# A nanobody against the ATP synthase epsilon chain

Our starting design is a nanobody that lies across the beta strands of its target, the ATP synthase epsilon chain of Prochlorococcus marinus. Every structure and binding effect we discuss is computed, not measured.

The target sequence: MPISLKVLAPNKNVYQGEAEEVILPSTTGQLGVLPGHISLVTAIDIGVLRLRMNSQWQSIALMGGFAEIESDEVIVLVNNAEIGSDIDVQNAEQDLKEAKLVMTKFPENEKNSEKIKALQEISKAEARIQAAKN

The starting nanobody: DVQLVESGGGLVQAGGSLRLSCAASGFTFSSYSMYWGRQAPGKGREWVSGINPKGEYQAYASSVKGRFTISRDNAKNTLYLQMNNLKPEDTALYYCARLDPDPPPKLYWGQGTQVTVSS

Predicted complex (target, then binder):
Amino acid sequence: MPISLKVLAPNKNVYQGEAEEVILPSTTGQLGVLPGHISLVTAIDIGVLRLRMNSQWQSIALMGGFAEIESDEVIVLVNNAEIGSDIDVQNAEQDLKEAKLVMTKFPENEKNSEKIKALQEISKAEARIQAAKN
Amino acid sequence: DVQLVESGGGLVQAGGSLRLSCAASGFTFSSYSMYWGRQAPGKGREWVSGINPKGEYQAYASSVKGRFTISRDNAKNTLYLQMNNLKPEDTALYYCARLDPDPPPKLYWGQGTQVTVSS
Repeated sequence: MPISLKVLAPNKNVYQGEAEEVILPSTTGQLGVLPGHISLVTAIDIGVLRLRMNSQWQSIALMGGFAEIESDEVIVLVNNAEIGSDIDVQNAEQDLKEAKLVMTKFPENEKNSEKIKALQEISKAEARIQAAKN
Repeated sequence: DVQLVESGGGLVQAGGSLRLSCAASGFTFSSYSMYWGRQAPGKGREWVSGINPKGEYQAYASSVKGRFTISRDNAKNTLYLQMNNLKPEDTALYYCARLDPDPPPKLYWGQGTQVTVSS
């Protein structure tokens, strides 16, 4: 039986469908989910969710959150998400360029909240580019 | 009627601790995963932590891991968030949430409790 996959942001349903396989960007690495997977709750990094159905892969950019796996149901709760086919690659590439430029304004050894934000913006743009191209 | 009521927020100095509670009613609390979210002024809501129905598995956002601990007491229908080593960046309205996975999936949010961390 296929997996039921749902991807939710706090105020909208981003994706709902079935999948034979889901690959999650867990904080411990890629986590492959097939039917019969054990129950768990795991943290989700900024990264790309991939799902396979009928020999076709789809990608969803995730901006961090959690995933719950139970009884062949995968529910992904994220701060934001974009289906790869909906992503404007040129905008994501521009966002990456801008985030990298911001990073050049911090001393190499400085650590502050603004630098951490810039690193996160780089990761978000990279995930969006990767989701859009696959 | 699903009711989620948060409490335990307040003003605290950086480095301090707070324990948030979420009293749940109107549903079988022990059958649902529960979550904490937060919303800083002028920002979107973000997920903080989650815990499965039996409390055996927990997950944390990277920004709070090692500082925050989620727990639940199913006999008291109460969800908790222990927040240690608080930072000004943790200032937000904190909400508990229950996910109803039945189509269409729906999140039930409480009204929130304010946490303010002064430097």

We number each chain sequentially, without an antibody scheme. The binder's framework residue Trp47 rests on the target's Phe66, Leu77, Val78 and Asn79. CDR1 hydrogen-bonds to target Glu68, CDR2 lies beside target Val41, and CDR3 covers target Lys6, Leu8, Pro10 and Ile75. Each step mutates the running best, initially this design.

## CDR1 and CDR3 across the strands

We begin with serine 33 to leucine and proline 101 to lysine. Ser33 hydrogen-bonds to the target's Glu68; Pro101 touches target Ile75 and makes a backbone hydrogen bond to target Lys6. The modelled interface deteriorates. Lys101 forms salt bridges with the target's Glu68 and Glu70, but Leu33 merely touches Glu68, and the binder's Tyr35 loses its hydrogen bond there too. The lost bonds may outweigh the new charge pairs.

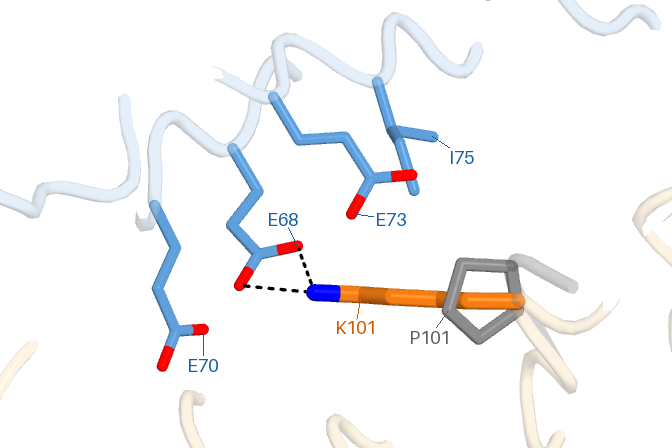
Proline 101 to lysine, old side chain gray and new orange, with target Glu68, Glu70, Glu73 and Ile75 in blue. Each close-up shows one of several predicted models, with close polar atoms joined by dashes; the text goes by what most predictions agree on, which may be fewer bonds.

Next comes leucine 107 to phenylalanine, where the leucine rests on target Pro10. This variant is predicted to bind slightly more weakly. The ring settles against target Leu8 and Leu77 instead, apparently a marginally poor exchange.

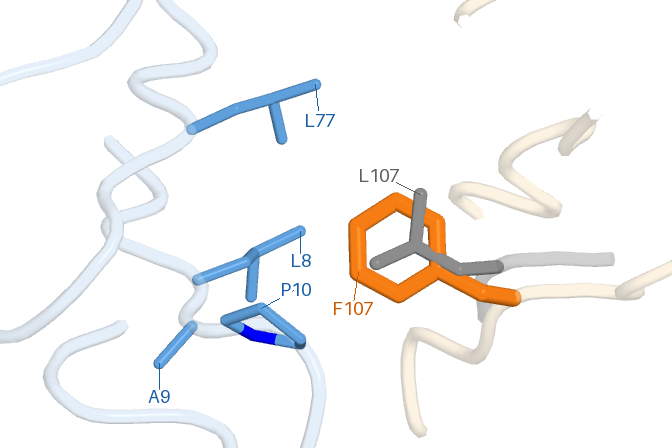
Leucine 107 to phenylalanine, with target Leu8, Ala9, Pro10 and Leu77.

Now take serine 33 to tyrosine, alanine 59 to serine and leucine 99 to isoleucine. On the target, Ser33 bonds to Glu68, Ala59 touches Val41, Thr42, Ala43 and Phe66, and Leu99 touches Ile75 and Leu77. The combination is expected to reduce affinity greatly. No reliable pose emerges, so contacts cannot tell us why.

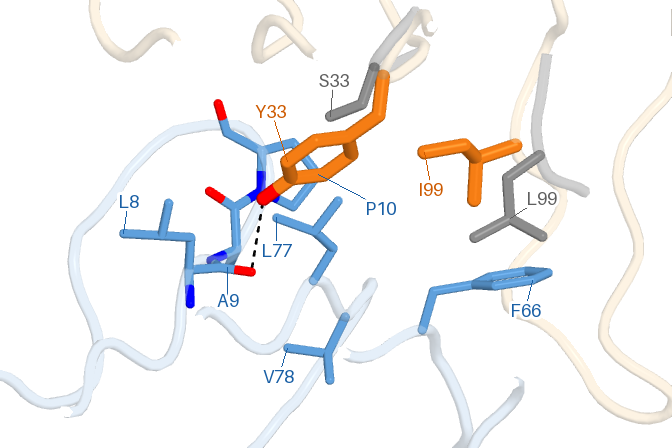
Serine 33 to tyrosine and leucine 99 to isoleucine, the old binder overlaid on the new pose, with target Leu8, Phe66 and Leu77.

Another step combines tyrosine 35 to isoleucine, proline 101 to aspartate and proline 105 to histidine. Tyr35 engages target Glu68 and Leu77, while the prolines cover target Lys6, Leu8 and Ile75. We get a design expected to be a weaker binder. Its placement is too uncertain to read, though removing two prolines may loosen CDR3.

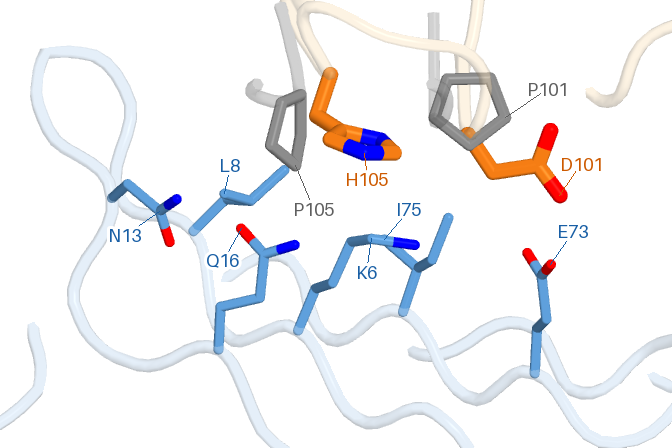
Proline 105 to histidine and proline 101 to aspartate, with target Lys6, Leu8, Glu73 and Ile75.

Still on the starting design, we change proline 104 to glutamate, at a position with no steady target contact. The modelled interface improves, and this becomes the running best. Glu104 only grazes target Gln16, but the binder's Asp102 gains a salt bridge to target Lys6, despite also nearing the target's acidic Glu73. The benefit may be indirect, through a shift in the loop.

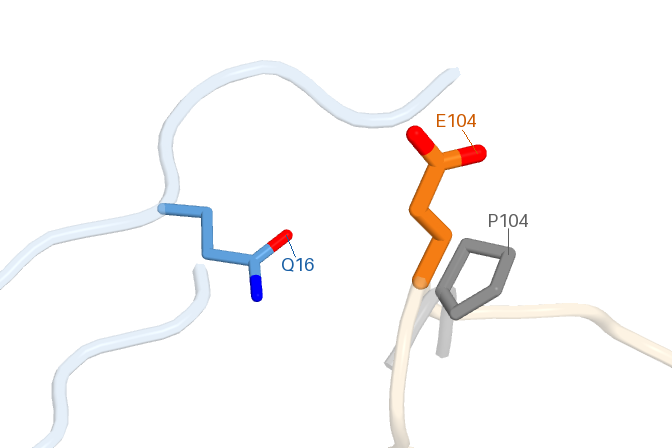
Proline 104 to glutamate, with target Gln16.

From there we try serine 33 to asparagine and glutamine 58 to leucine. Ser33 bonds to target Glu68, and Gln58 brushes target Val41. The pair is expected to reduce affinity. Asn33 keeps the hydrogen bond and Leu58 makes no lasting contact. Losses elsewhere may matter, including the backbone bond from the binder's Pro103 to target Gln16.

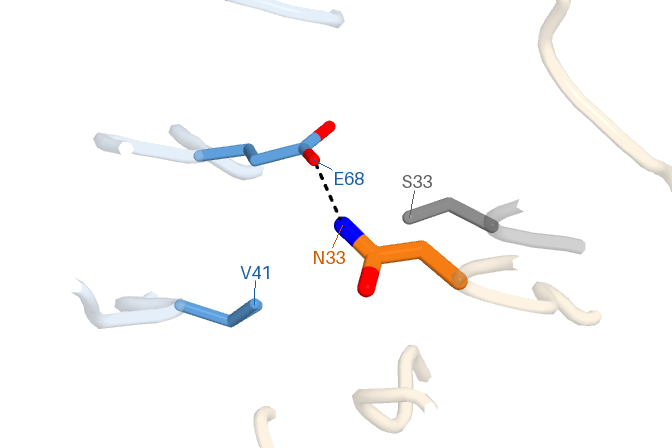
Serine 33 to asparagine, with target Val41 and Glu68.

What about serine 33 to lysine with proline 105 to aspartate? Ser33 still bonds to target Glu68; Pro105 lies against target Lys6, Leu8 and Asn13, its backbone bonding to the last. This design is predicted to bind more tightly, and we keep both mutations. Lys33 forms a salt bridge with Glu68, while Asp105 forms one with Lys6 and hydrogen-bonds to Asn13. Complementary charges probably help, though we cannot divide the credit.

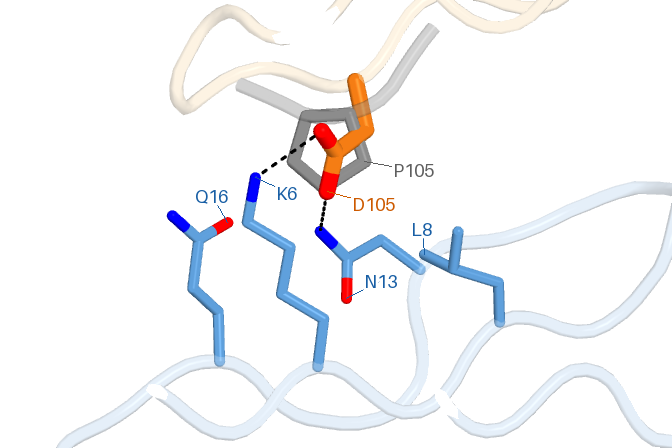
Proline 105 to aspartate, with target Lys6, Leu8, Asn13 and Gln16.

## Around the target's Val41, Phe66 and Glu68

In CDR2, we change glycine 50 to leucine and tyrosine 57 to tryptophan. The old residues just reach target Phe66 and Val41, respectively. The modelled interface deteriorates. Both new side chains contact Val41, and Leu50 also meets Phe66, but the binder's Tyr35 loses its packing on target Phe66 and Glu68. The added bulk may displace it.

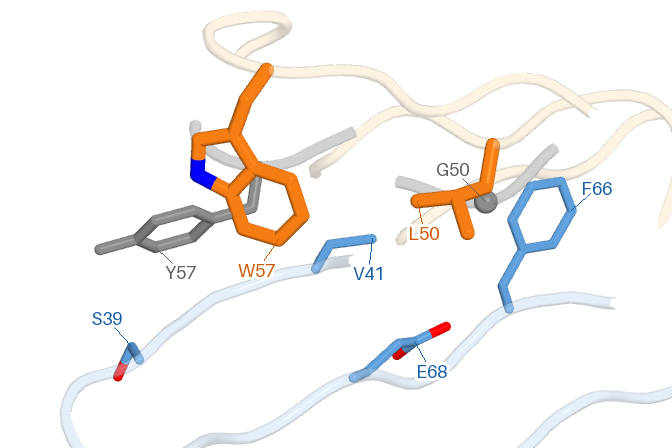
Glycine 50 to leucine and tyrosine 57 to tryptophan, with target Ser39, Val41, Phe66 and Glu68.

The next step brings glycine 50 to methionine, glutamine 58 to tryptophan and aspartate 105 to tyrosine. The first two positions skim target Phe66 and Val41; Asp105 pairs with target Lys6. Binding is predicted to weaken. Met50 spreads over target Val41, Phe66 and Glu68, and the binder's Tyr35 again loses packing. Trp58 adds little, and Tyr105 replaces the salt bridge with a hydrogen bond. Crowding at position 50 is again a plausible contributor.

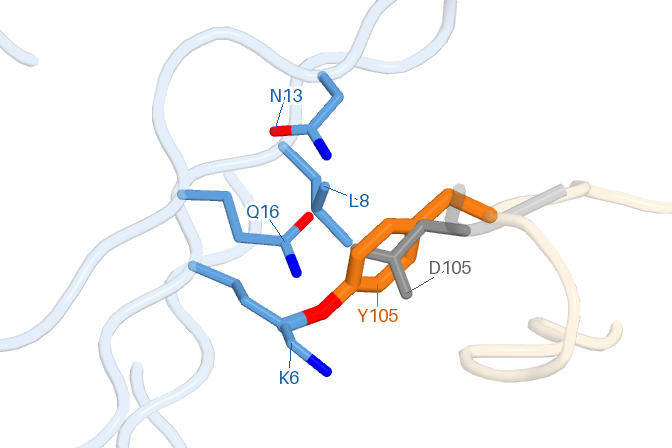
Aspartate 105 to tyrosine, with target Lys6, Leu8, Asn13 and Gln16.

We then pair glycine 50 to methionine with glutamine 58 to methionine, starting from those same light contacts. This is expected to be a far weaker binder. Met50 sits on target Val41 and Phe66, while Met58 finds no stable partner. The binder's Tyr35 loses both its packing on target Phe66 and Glu68 and its hydrogen bond to the latter, suggesting that Gly50 leaves room that Tyr35 needs.

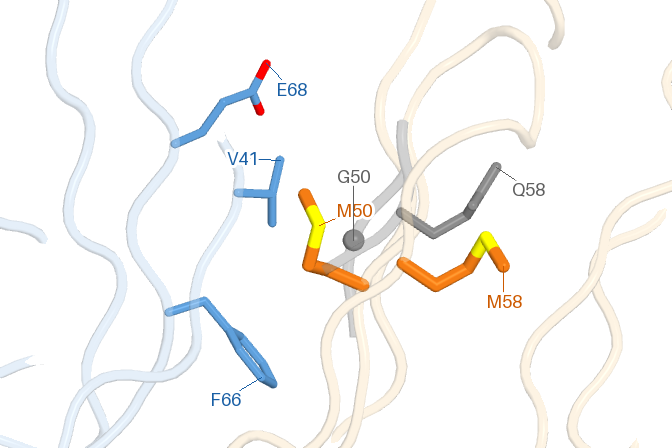
Glycine 50 to methionine and glutamine 58 to methionine, with target Val41, Phe66 and Glu68.

Consider lysine 33 to serine with glutamate 56 to aspartate. Lys33 pairs with target Glu68, whereas Glu56 has no consistent target contact. The modelled interface deteriorates sharply. Ser33 offers Glu68 only a hydrogen bond, and Asp56 remains unengaged. The missing salt bridge is the likeliest cause, although the two mutations are not separated.

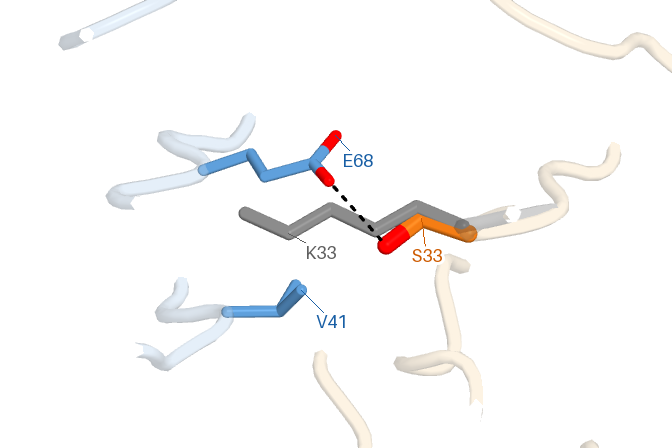
Lysine 33 to serine, the old binder overlaid on the new pose, with target Val41 and Glu68.

## Around the target's Lys6, Leu8 and Pro10

Here we change aspartate 105 to glutamate, lengthening the side chain that engages target Lys6 and Asn13. The mutation is expected to reduce affinity. Glu105 keeps the Asn13 hydrogen bond and still touches Lys6, but the salt bridge disappears. The extra methylene probably carries the charge out of position.

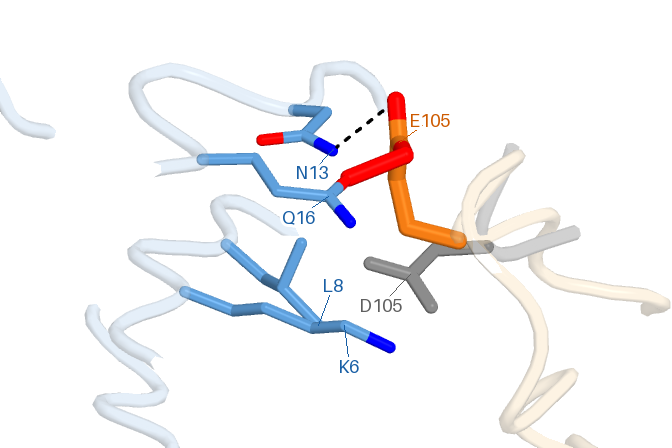
Aspartate 105 to glutamate, with target Lys6, Leu8, Asn13 and Gln16.

Next are glutamine 58 to leucine and leucine 99 to methionine. Gln58 grazes target Val41, and Leu99 now rests on target Leu8. Predicted affinity is essentially unchanged, so the running best stands. Both replacements reproduce the old contacts, which may explain the tolerance.

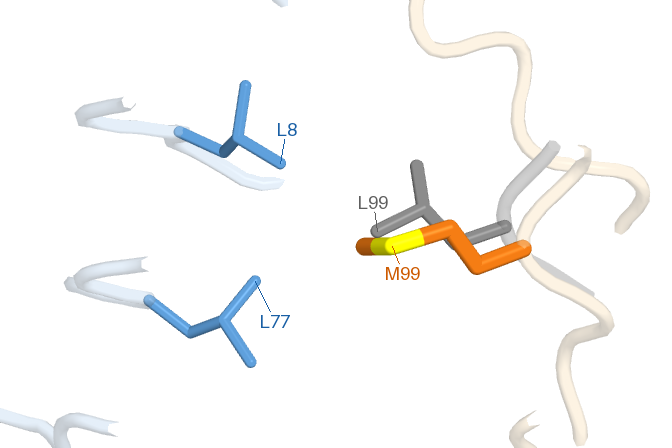
Leucine 99 to methionine, with target Leu8 and Leu77.

Within CDR3, we combine proline 103 to asparagine, aspartate 105 to tyrosine and leucine 107 to threonine. On the target, Pro103's backbone bonds to Gln16, Asp105 engages Lys6 and Asn13, and Leu107 covers Pro10. The variant is predicted to bind much more weakly. Asn103 disengages, and Thr107 scarcely reaches Pro10. Tyr105 touches target Lys6, Leu8 and Ile75 and bonds to target Glu73, apparently too little compensation.

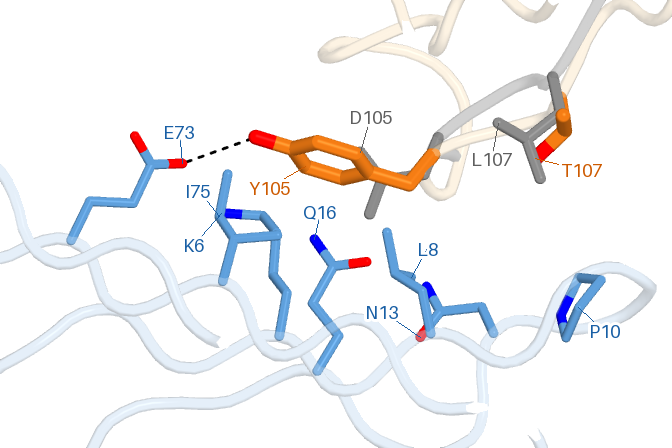
Aspartate 105 to tyrosine and leucine 107 to threonine, with target Lys6, Leu8, Pro10 and Glu73.

Now take tyrosine 57 to threonine, aspartate 105 to proline and leucine 107 to tyrosine. On the target, Tyr57 brushes Val41, Asp105 engages Lys6 and Asn13, and Leu107 covers Pro10. Together these mutations are expected to enhance affinity, and we keep them. Thr57 settles against Val41, and the restored Pro105 gives up the salt bridge but lies against target Lys6, Leu8 and Asn13. Tyr107 retains the Pro10 contact and hydrogen-bonds to the target backbone at Ala9 and Lys12. Its hydroxyl may supply what phenylalanine lacks, but no variant isolates that contribution.

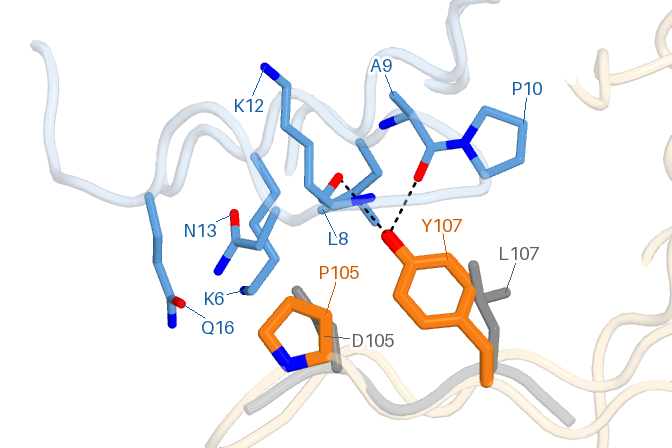
Aspartate 105 to proline and leucine 107 to tyrosine, with target Lys6, Ala9, Pro10, Lys12 and Asn13.

## The whole interface

That step gives the best design overall, which has a confidently modelled interface and is predicted to bind far more tightly than the start. It carries serine 33 to lysine, tyrosine 57 to threonine, proline 104 to glutamate and leucine 107 to tyrosine.

Its sequence: DVQLVESGGGLVQAGGSLRLSCAASGFTFSSYKMYWGRQAPGKGREWVSGINPKGETQAYASSVKGRFTISRDNAKNTLYLQMNNLKPEDTALYYCARLDPDPEPKYYWGQGTQVTVSS

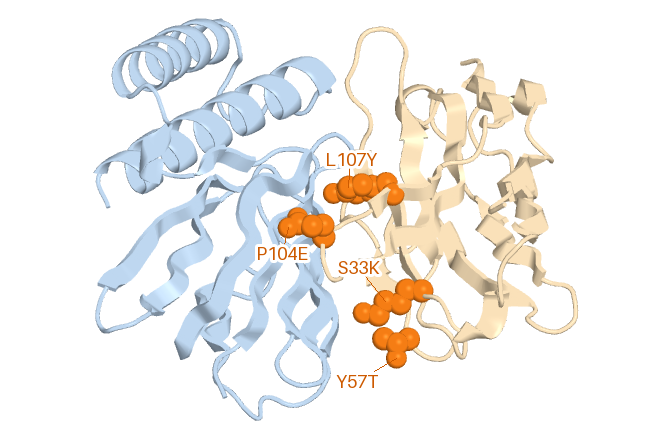
The final complex, target pale blue and binder pale orange, with side chains that differ from the start as orange spheres.

So what does this target want? The predictions favor an aromatic core, with the binder's Tyr35 and Trp47 over target Phe66 and Leu77. Around it they favor matched charges: binder Lys33 against target Glu68, and binder Asp102 against target Lys6, a pairing that appears when glutamate replaces Pro104. Binder position 105 can take a closely packed proline or a salt-bridging aspartate. At binder position 107, they favor a tyrosine that covers target Pro10 and reaches the nearby backbone.

The predictions argue against glutamate at binder position 105. Less directly, because those mutations come in combinations, they also discourage tyrosine there, bulk at 50, a small residue at 107 and losing the positive charge at 33. Throughout, they favor designs that leave the binder's Tyr35 in place against the target's Glu68.